The target is vitellogenin-1 (vit-1) from Caenorhabditis elegans.

Target sequence: SVCKVQKNQIRTFDDVLYNTPLTTCYSLIAKDCSEEPTFAVLSKKTEKNSEEMIIKVIRGEQEIVAQLQNEEIRVKVDGKKILSEDYSAHQIERLGESDIVIELPEGEVRFDGYTIKTQLPSYSRKNQLCGLCGNNDDESTNEFYTSDNTETKDIEEFHRSYLLKNEECE

Starting antibody Fv, with each chain numbered sequentially: VH: EVQLVQSGAEVKKPGSSVKVSCKASGDPFSDYAISWVRQAPGQGLEWMGAIIPIFGDPNYAQKFQGRVTITADESTSTAYMELSSLRSEDTAVYYCARAKYHGSAFDYWGQGTLVTVSS VL: NFMLTQPHSVSESPGKTVTISCTRSSGSIAYNFVQWYQQRPGSAPTTVIYEDNQRPSGVPDRFSGSIDSSSNSASLTISGLKTEDEADYYCQSYDSDNHIVVFGGGTKLTVL

Predicted structure:
């Protein structure tokens, strides 16, 4: 299963396509919401009217933040910038000019500054995923689950429940 | 304005448990690392563990593994630290502190919670 | 696991310069950022240096941080020493291999 975030749209793990204009506040894109979480993927826009994003991947005991800067992907691991020659030591692979793949315990996240692709095995974490990418339950309905696990047909309520709003973003 | 407000001082008997709360107000809570750091009288700072609330899986210093439980409640913006099997050596001020990343500086600290363990 | 070692105490006269060292026991000091905190009696610590040598807003420029790879240490330097600088100072870094925060043992600065 693949969830794709690009151009203010999300195609969920369940192949549901909807508009979600991300903000300069982080939103939860996808997370292992089981009792023993293994990953979380968050993203925000670099600027209010930009399609360019910043991604944060929490993977076990590491935090990986990546963004496109001066036409090159810049990666920080636990707050420290790392060079592309050190990527493999952190289970990160550089693909092409501005592409990276960040390994997950069971899957991967591909990011190029404008597109986020979260790829998981189709059987992995069924009904235990949460976030804007959905729960991976193989149903393509207009019903979504908020962060408190409340079912809703209101896409804006769904979006707001995964938004990490604060004073420094909008 | 970011502010971390901790629960009040506690007096505990050996063998019991204590649970200290840390409520964040103002700014982001869920994607920051919330650490617990203690300081015994006349001693230095000792890191106990941390949690990133939106991730939910805490990590602990080896010394406290098995005795400490760190949790977070995103709906109330509150982190908790529970220390069990208390001994007199656990008498300390317990701080919560926030960092943007595990390896970055603590930019805000709670006021501290004195826990006194005596018979 | 590595340790960060600081002198137990240092003292110096007002107007002079003091340097507090922070030596990492294994692995390079340069692998992870070093932070410095000031703690006055009865108060929570506050950051005076982050990311090796950066000052938060409001911290005077007489506080500076540096890294010395040859001695595998970090240093906090306070010039133009003032009586209000009298406090405990802690260095802190991160152990990436074990995913833990490491504090130095602390240094009591006395301004005589």
């Amino acid at each position: 299963s693949v969830c794709k975030v690009q151009k203010n749209q999300i195609r969920t793990f369940d192949d549901v396509l909807y508009n979600t204009p991300l903000t300069t506040c982080y939103s939860l894109i996808a997370k292992d919401c089981s009792e023993e979480p293994t990953f979380a993927v968050l993203s925000k826009k670099t600027e209010k009217n930009s399609e360019e994003m910043i991604i944060k991947v929490i993977r076990g005991e590491q935090e990986i933040v990546a963004q496109l800067q001066n036409e090159e992907i810049r990666v920080k691991v636990d707050g420290k910038k790392i060079l592309s020659e050190d990527y493999s030591a952190h289970q990160i692979e550089r693909l092409g000019e501005s592409d990276i793949v960040i390994e997950l315990p069971e899957g991967e996240v591909r990011f190029d500054g404008y597109t986020i692709k979260t790829q998981l095995p189709s059987y992995s974490r069924k009904n235990q995923l949460c976030g804007l990418c959905g729960n991976n339950d193989d149903e393509s309905t207009n019903e979504f689950y908020t962060s408190d696990n409340t079912e809703t047909k209101d896409i804006e309520e769904f979006h707001r429940s995964y938004l990490l709003k604060n004073e420094e973003c909008e | 304005e970011v502010q971390l407000v901790q629960s009040g001082a506690e007096v505990k008997k050996p063998g019991s448990s204590v649970k200290v709360s840390c409520k964040a107000s103002g700014d982001p809570f869920s994607d920051y690392a919330i650490s617990w750091v203690r300081q015994a009288p006349g001693q230095g700072l000792e890191w106990m563990g941390a949690i990133i609330p939106i991730f939910g899986d805490p990590n602990y210093a080896q010394k406290f593994q098995g005795r400490v439980t760190i949790t977070a409640d995103e709906s109330t913006s509150t982190a908790y630290m529970e220390l069990s099997s208390l001994r007199s050596e656990d008498t300390a001020v317990y701080y919560c502190a926030r960092a943007k990343y595990h390896g970055s500086a603590f930019d805000y600290w709670g006021q501290g919670t004195l826990v006194t363990v005596s018979s | 696991n590595f340790m960060l070692t600081q002198p137990h105490s240092v003292s110096e006269s007002p107007g002079k310069t003091v340097t507090i060292s922070c030596t990492r026991s294994s692995g390079s000091i340069a692998y992870n950022f070093v932070q410095w905190y000031q703690q006055r009696p009865g108060s929570a610590p506050t950051t005076v240096i982050y990311e090796d040598n950066q000052r938060p807003s409001g911290v005077p420029d007489r506080f500076s941080g540096s890294i010395d790879s040859s001695s595998n240490s970090a240093s906090l330097t306070i010039s133009g020493l003032k009586t209000e600088d009298e406090a405990d100072y802690y260095c802190q870094s991160y152990d990436s291999d074990n995913h833990i925060v490491v504090f130095g043992g602390g240094t009591k600065l006395t301004v005589l």

All structures and outcomes here are predictions about the interface, and none has been tested by experiment.

The first mutant, heavy D57F, scores about level with the starting design. Heavy D57, in CDR-H2, only grazes target P37, whereas the phenylalanine rests against both target P37 and E36. Elsewhere, heavy D27 loses its packing on target N166 and its hydrogen bond to the backbone of target E167, though it also escapes that residue's like charge. The gains and losses may cancel, and the edit is not kept.

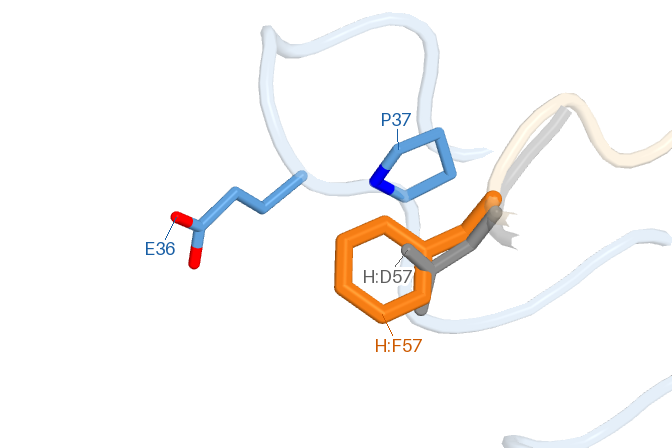
Heavy D57F beside target E36 and P37, with the old side chain in gray, the new one in orange and target residues in blue. Each close-up shows one of several predicted models, with close polar atoms joined by dashes; the text goes by what most predictions agree on, which may be fewer bonds.

Heavy Y101I scores far below the starting design. The tyrosine, in CDR-H3, lies against target V65, D78 and G79, and with isoleucine in its place the antibody can no longer be positioned reliably on the target. A shorter, branched side chain probably cannot cover the surface that the flat ring spans. The tyrosine stays.

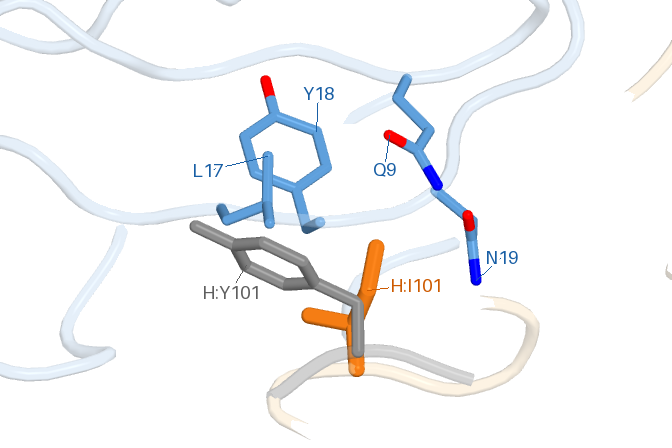
Heavy Y101I, with the old binder laid onto the new pose and target Q9, L17, Y18 and N19 drawn.

Heavy D57V is computed to be strongly favorable and becomes the best design so far. Valine packs against target P37, which the aspartate hardly reached, and heavy P28 gains a contact with target K165. A nonpolar side chain is a natural partner for a proline ring. Yet phenylalanine also removed the charge and reached this proline without benefit, so valine's compact shape is likely part of its advantage.

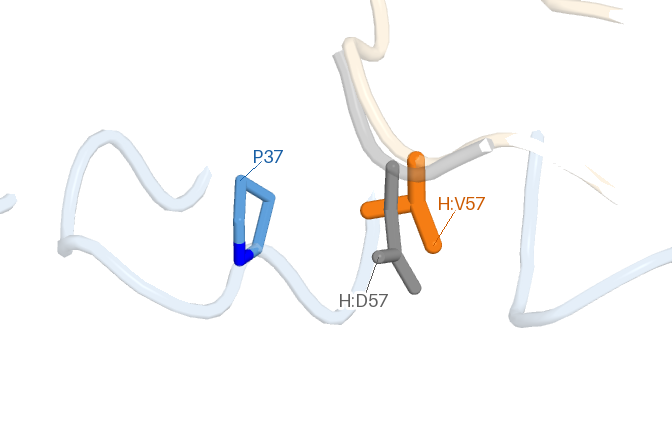
Heavy D57V next to target P37.

Light H99R, made on the design carrying heavy V57, scores far below it. The histidine, in CDR-L3, sits against target E61. Arginine might seem a good match for a glutamate, but the mutant yields no trustworthy model of the complex, so there are no new contacts to inspect. The long side chain may not fit where the small ring does, and the edit is dropped.

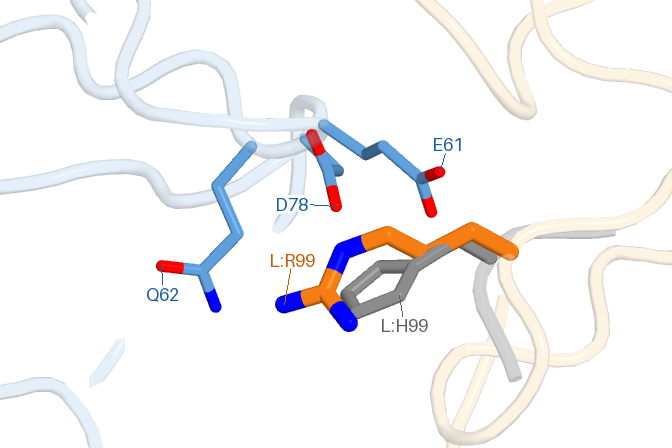
Light H99R with target E61, Q62 and D78.

The next mutant, heavy H102A, is computed to be unfavorable. This CDR-H3 histidine packs against target E63 and D78 and makes a backbone hydrogen bond to E63, while alanine only brushes those residues. Nearby packing also goes: heavy I52 leaves target E63, heavy F55 leaves target G60, and light Y94 leaves target D78. Gains elsewhere, including a hydrogen bond from light H99 to target E61, do not make up the difference. The position seems to need a side chain that reaches the acidic patch, so histidine remains.

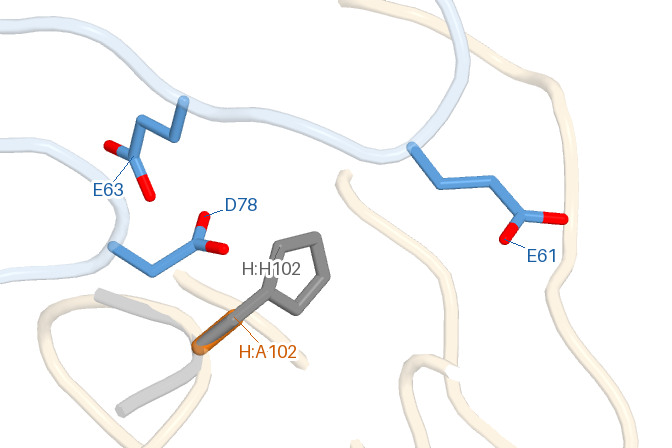
Heavy H102A with target E61, E63 and D78.

Light F33Y scores about the same as the best design so far. The phenylalanine, in CDR-L1, is at the edge of contact with target G79 and K80. Tyrosine settles against K80, but its hydroxyl finds no hydrogen bond to the target, and heavy P28 loses its contact with target K165. The exchange appears to be even, and the edit is set aside.

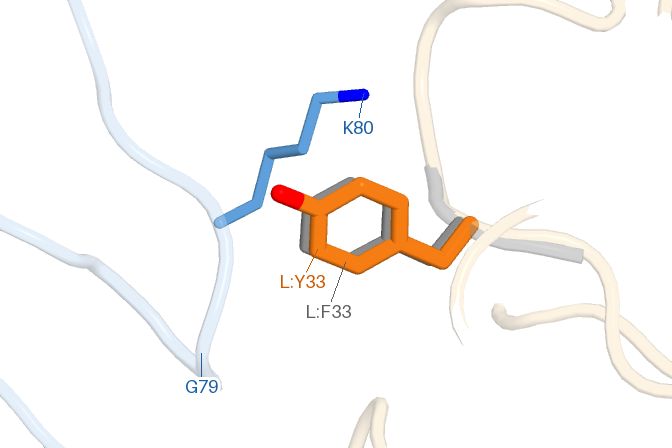
Light F33Y beside target G79 and K80.

At the same position, light F33W scores above the best design so far and is carried forward with heavy V57. Like tyrosine, tryptophan packs against target K80, but its ring NH can also donate a hydrogen bond, here to the backbone of target G79. Heavy F55 regains a backbone hydrogen bond to target K31 as well. Since tyrosine's packing brought no net gain, the bond to G79 is a plausible source of the difference.

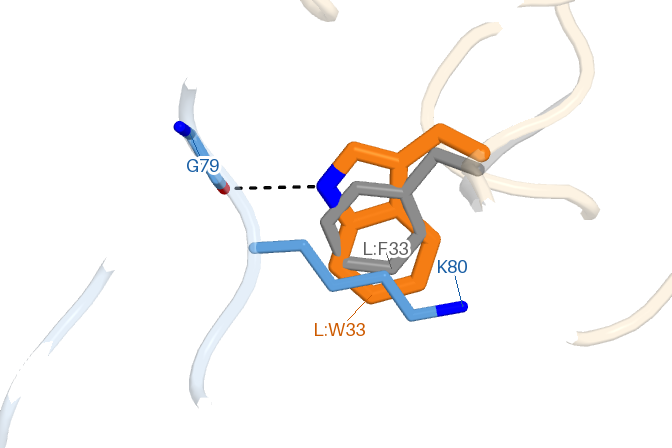
Light F33W beside target G79 and K80.

Heavy H102R is computed to be roughly neutral. Arginine keeps the backbone hydrogen bond to target E63 and the contact with target D78, shifts its other packing from E63 to E61, and hydrogen bonds to the target backbone at G60 and E61. Light H99 also gains a bond to the backbone of target E61. Against that, heavy I52 comes away from target E63 and heavy F55 loses its bond to target K31. No salt bridge appears despite the acidic surroundings, which suggests that positive charge alone buys little here. The edit is not adopted.

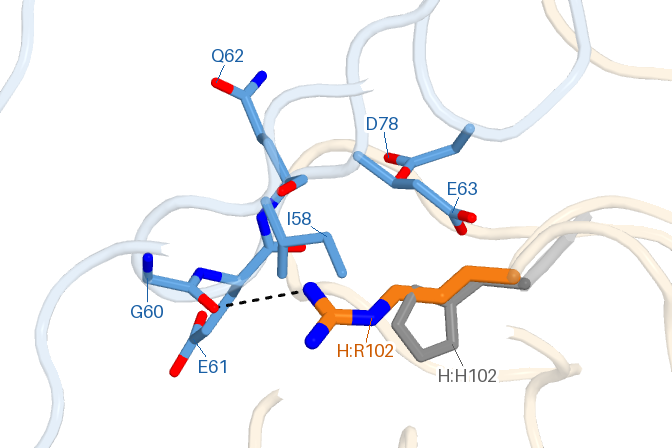
Heavy H102R among target I58, G60, E61, Q62, E63 and D78.

With heavy F55D, the antibody scores far below the best design so far. This CDR-H2 phenylalanine nestles among target P37, T38, F39, I58 and G60, while its backbone bonds to target K31. The aspartate mutant has no dependable predicted placement. The likely reason is that it removes a large nonpolar surface and puts a charge where shedding water would be costly. Phenylalanine is retained.

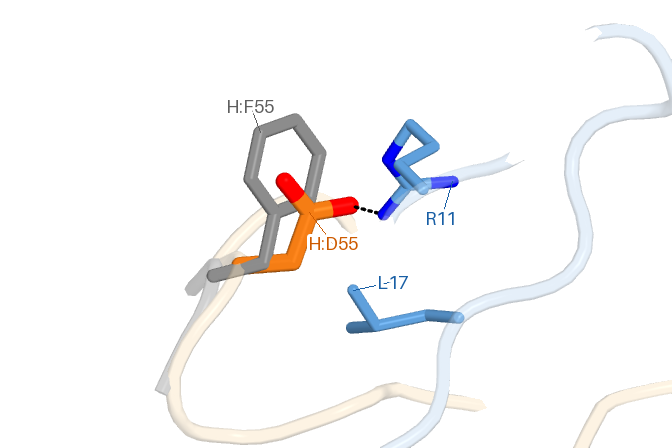
Heavy F55D, with the old binder laid onto the new pose and target R11 and L17 drawn.

Heavy H102N is computed to be favorable, and it joins heavy V57 and light W33 in the best design so far. Asparagine preserves the histidine's packing on target E63 and D78 and its backbone bond to E63, then adds hydrogen bonds to target D78 and the backbone of target E61. CDR-H1 adjusts too: heavy S30 and Y32 bond to target N166, and heavy D31 moves from target L164 to Y26. Heavy P28 gives up packing on target N166, as does heavy Y101 on target E63. Set beside alanine and arginine, the result suggests that a compact amide suits this site because it adds hydrogen bonds while keeping the position's existing contacts.

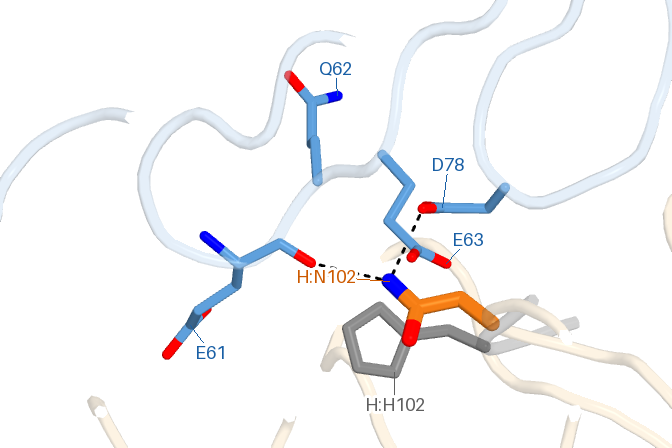
Heavy H102N with target E61, Q62, E63 and D78.

Heavy S30D probably scores below the best design so far, though the result is uncertain. The serine, in CDR-H1, packs against target L164 and N166, hydrogen bonding to the backbone of the former and to the latter. Aspartate merely skims target Y26, L164 and K165, and the bond from heavy Y32 to target N166 disappears. Among other shifts, heavy D27 gains a salt bridge with target K165, which may offset some of the loss. The small hydroxyl seems the better fit against this target loop, so serine stays.

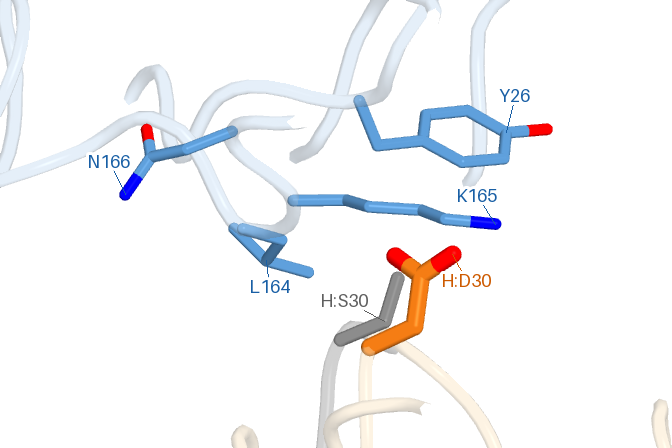
Heavy S30D near target Y26, L164, K165 and N166.

Light Y94H, in CDR-L3, scores below the best design so far and is discarded. Both rings pack against target D78, so the local contacts do not explain the result. The differences lie in the heavy chain, where P28 gains packing along target L164 to N166, S30 loses its hydrogen bond to target N166, and D31 and I52 part from target Y26 and E63, respectively. The smaller ring may alter how the whole antibody sits.

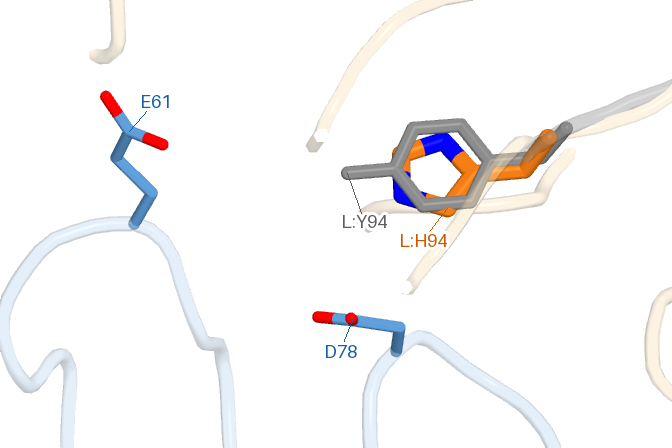
Light Y94H with target E61 and D78.

The mutant light Y31K is computed to be unfavorable. In this CDR-L1 position, tyrosine and lysine alike make only glancing contact with target K80. Farther away, heavy R98 loses a salt bridge with target E167 and heavy I52 loses its packing on target I58, although heavy E1 gains a backbone bond to target E167 and light W33 packs against target G79. Repulsion between the lysines is conceivable, but the contacts do not establish it. The edit is left behind.

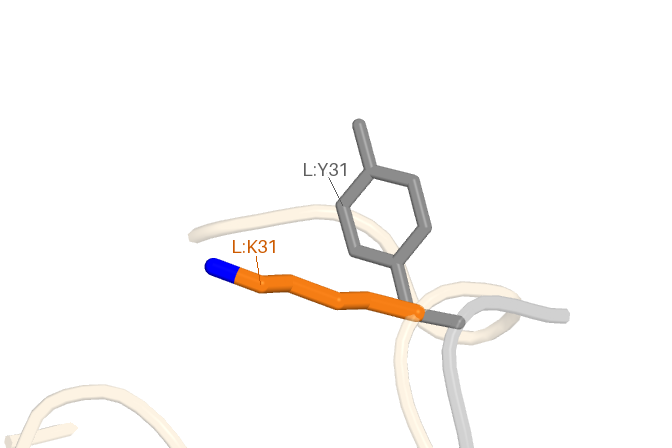
Light Y31K, with no target residue near enough to be drawn.

Light Y31A also scores below the best design so far, and the tyrosine stays. Alanine is similarly marginal to target K80. Heavy S30 loses its bond to target N166, heavy I52 leaves target E63, heavy D31 trades target Y26 for L164, and heavy K100 gains packing on target E168. Because an uncharged replacement fares poorly too, repulsion cannot explain both results at this position. The tyrosine may instead support the shape of its own loop.

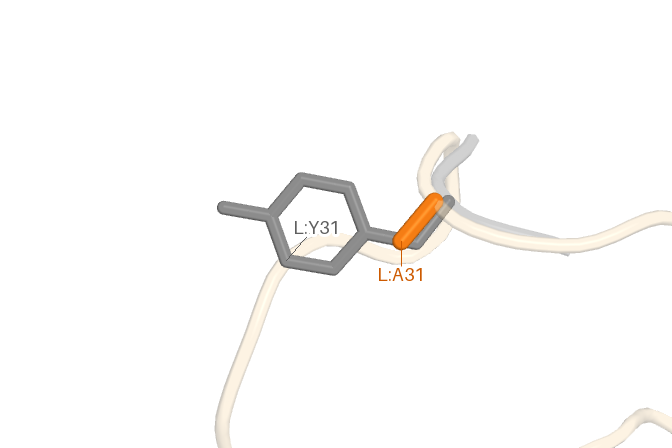
Light Y31A, with no target residue in drawing range.

The best design overall is heavy D57V + heavy H102N + light F33W. It scores far above the starting design, and its interface is predicted with confidence.

Final sequence: VH: EVQLVQSGAEVKKPGSSVKVSCKASGDPFSDYAISWVRQAPGQGLEWMGAIIPIFGVPNYAQKFQGRVTITADESTSTAYMELSSLRSEDTAVYYCARAKYNGSAFDYWGQGTLVTVSS VL: NFMLTQPHSVSESPGKTVTISCTRSSGSIAYNWVQWYQQRPGSAPTTVIYEDNQRPSGVPDRFSGSIDSSSNSASLTISGLKTEDEADYYCQSYDSDNHIVVFGGGTKLTVL

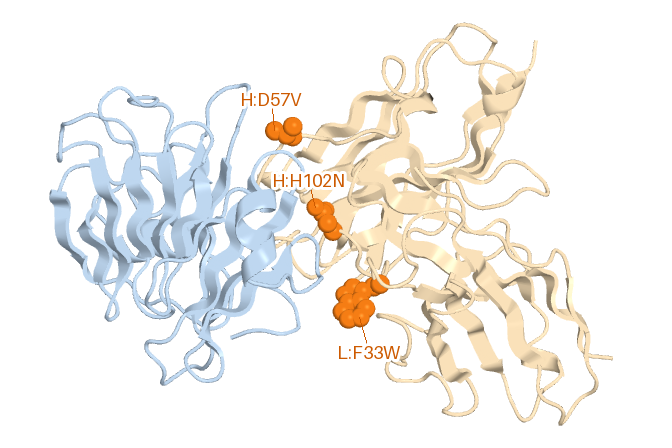
The whole final complex, with the target in pale blue, the binder in pale orange and the side chains that differ from the start as orange spheres.

Against this target, the predictions favor a nonpolar CDR-H2 over the surface around target P37, F39 and I58, with an aromatic ring at heavy 55 and a compact valine at heavy 57. At the acidic patch of target E61, E63 and D78, they favor a modest, neutral hydrogen-bonding side chain, asparagine, at heavy 102, supported by histidine at light 99 and tyrosines at heavy 101 and light 94. Beside target G79 and K80, they prefer tryptophan at light 33, which both packs and bonds to the backbone, and tyrosine at light 31 despite its slight contact. Along the target loop from L164 to E168, serine is probably preferable to aspartate at heavy 30, and heavy R98 and K100 supply modelled salt bridges that no edit tested directly.

The predictions argue against putting an acid at heavy 55, trimming heavy 102 to alanine, or swapping these tyrosines for smaller or nonaromatic residues. They also give no support to adding arginine simply because the target is acidic nearby: it is computed to be neutral at heavy 102 and strongly unfavorable at light 99.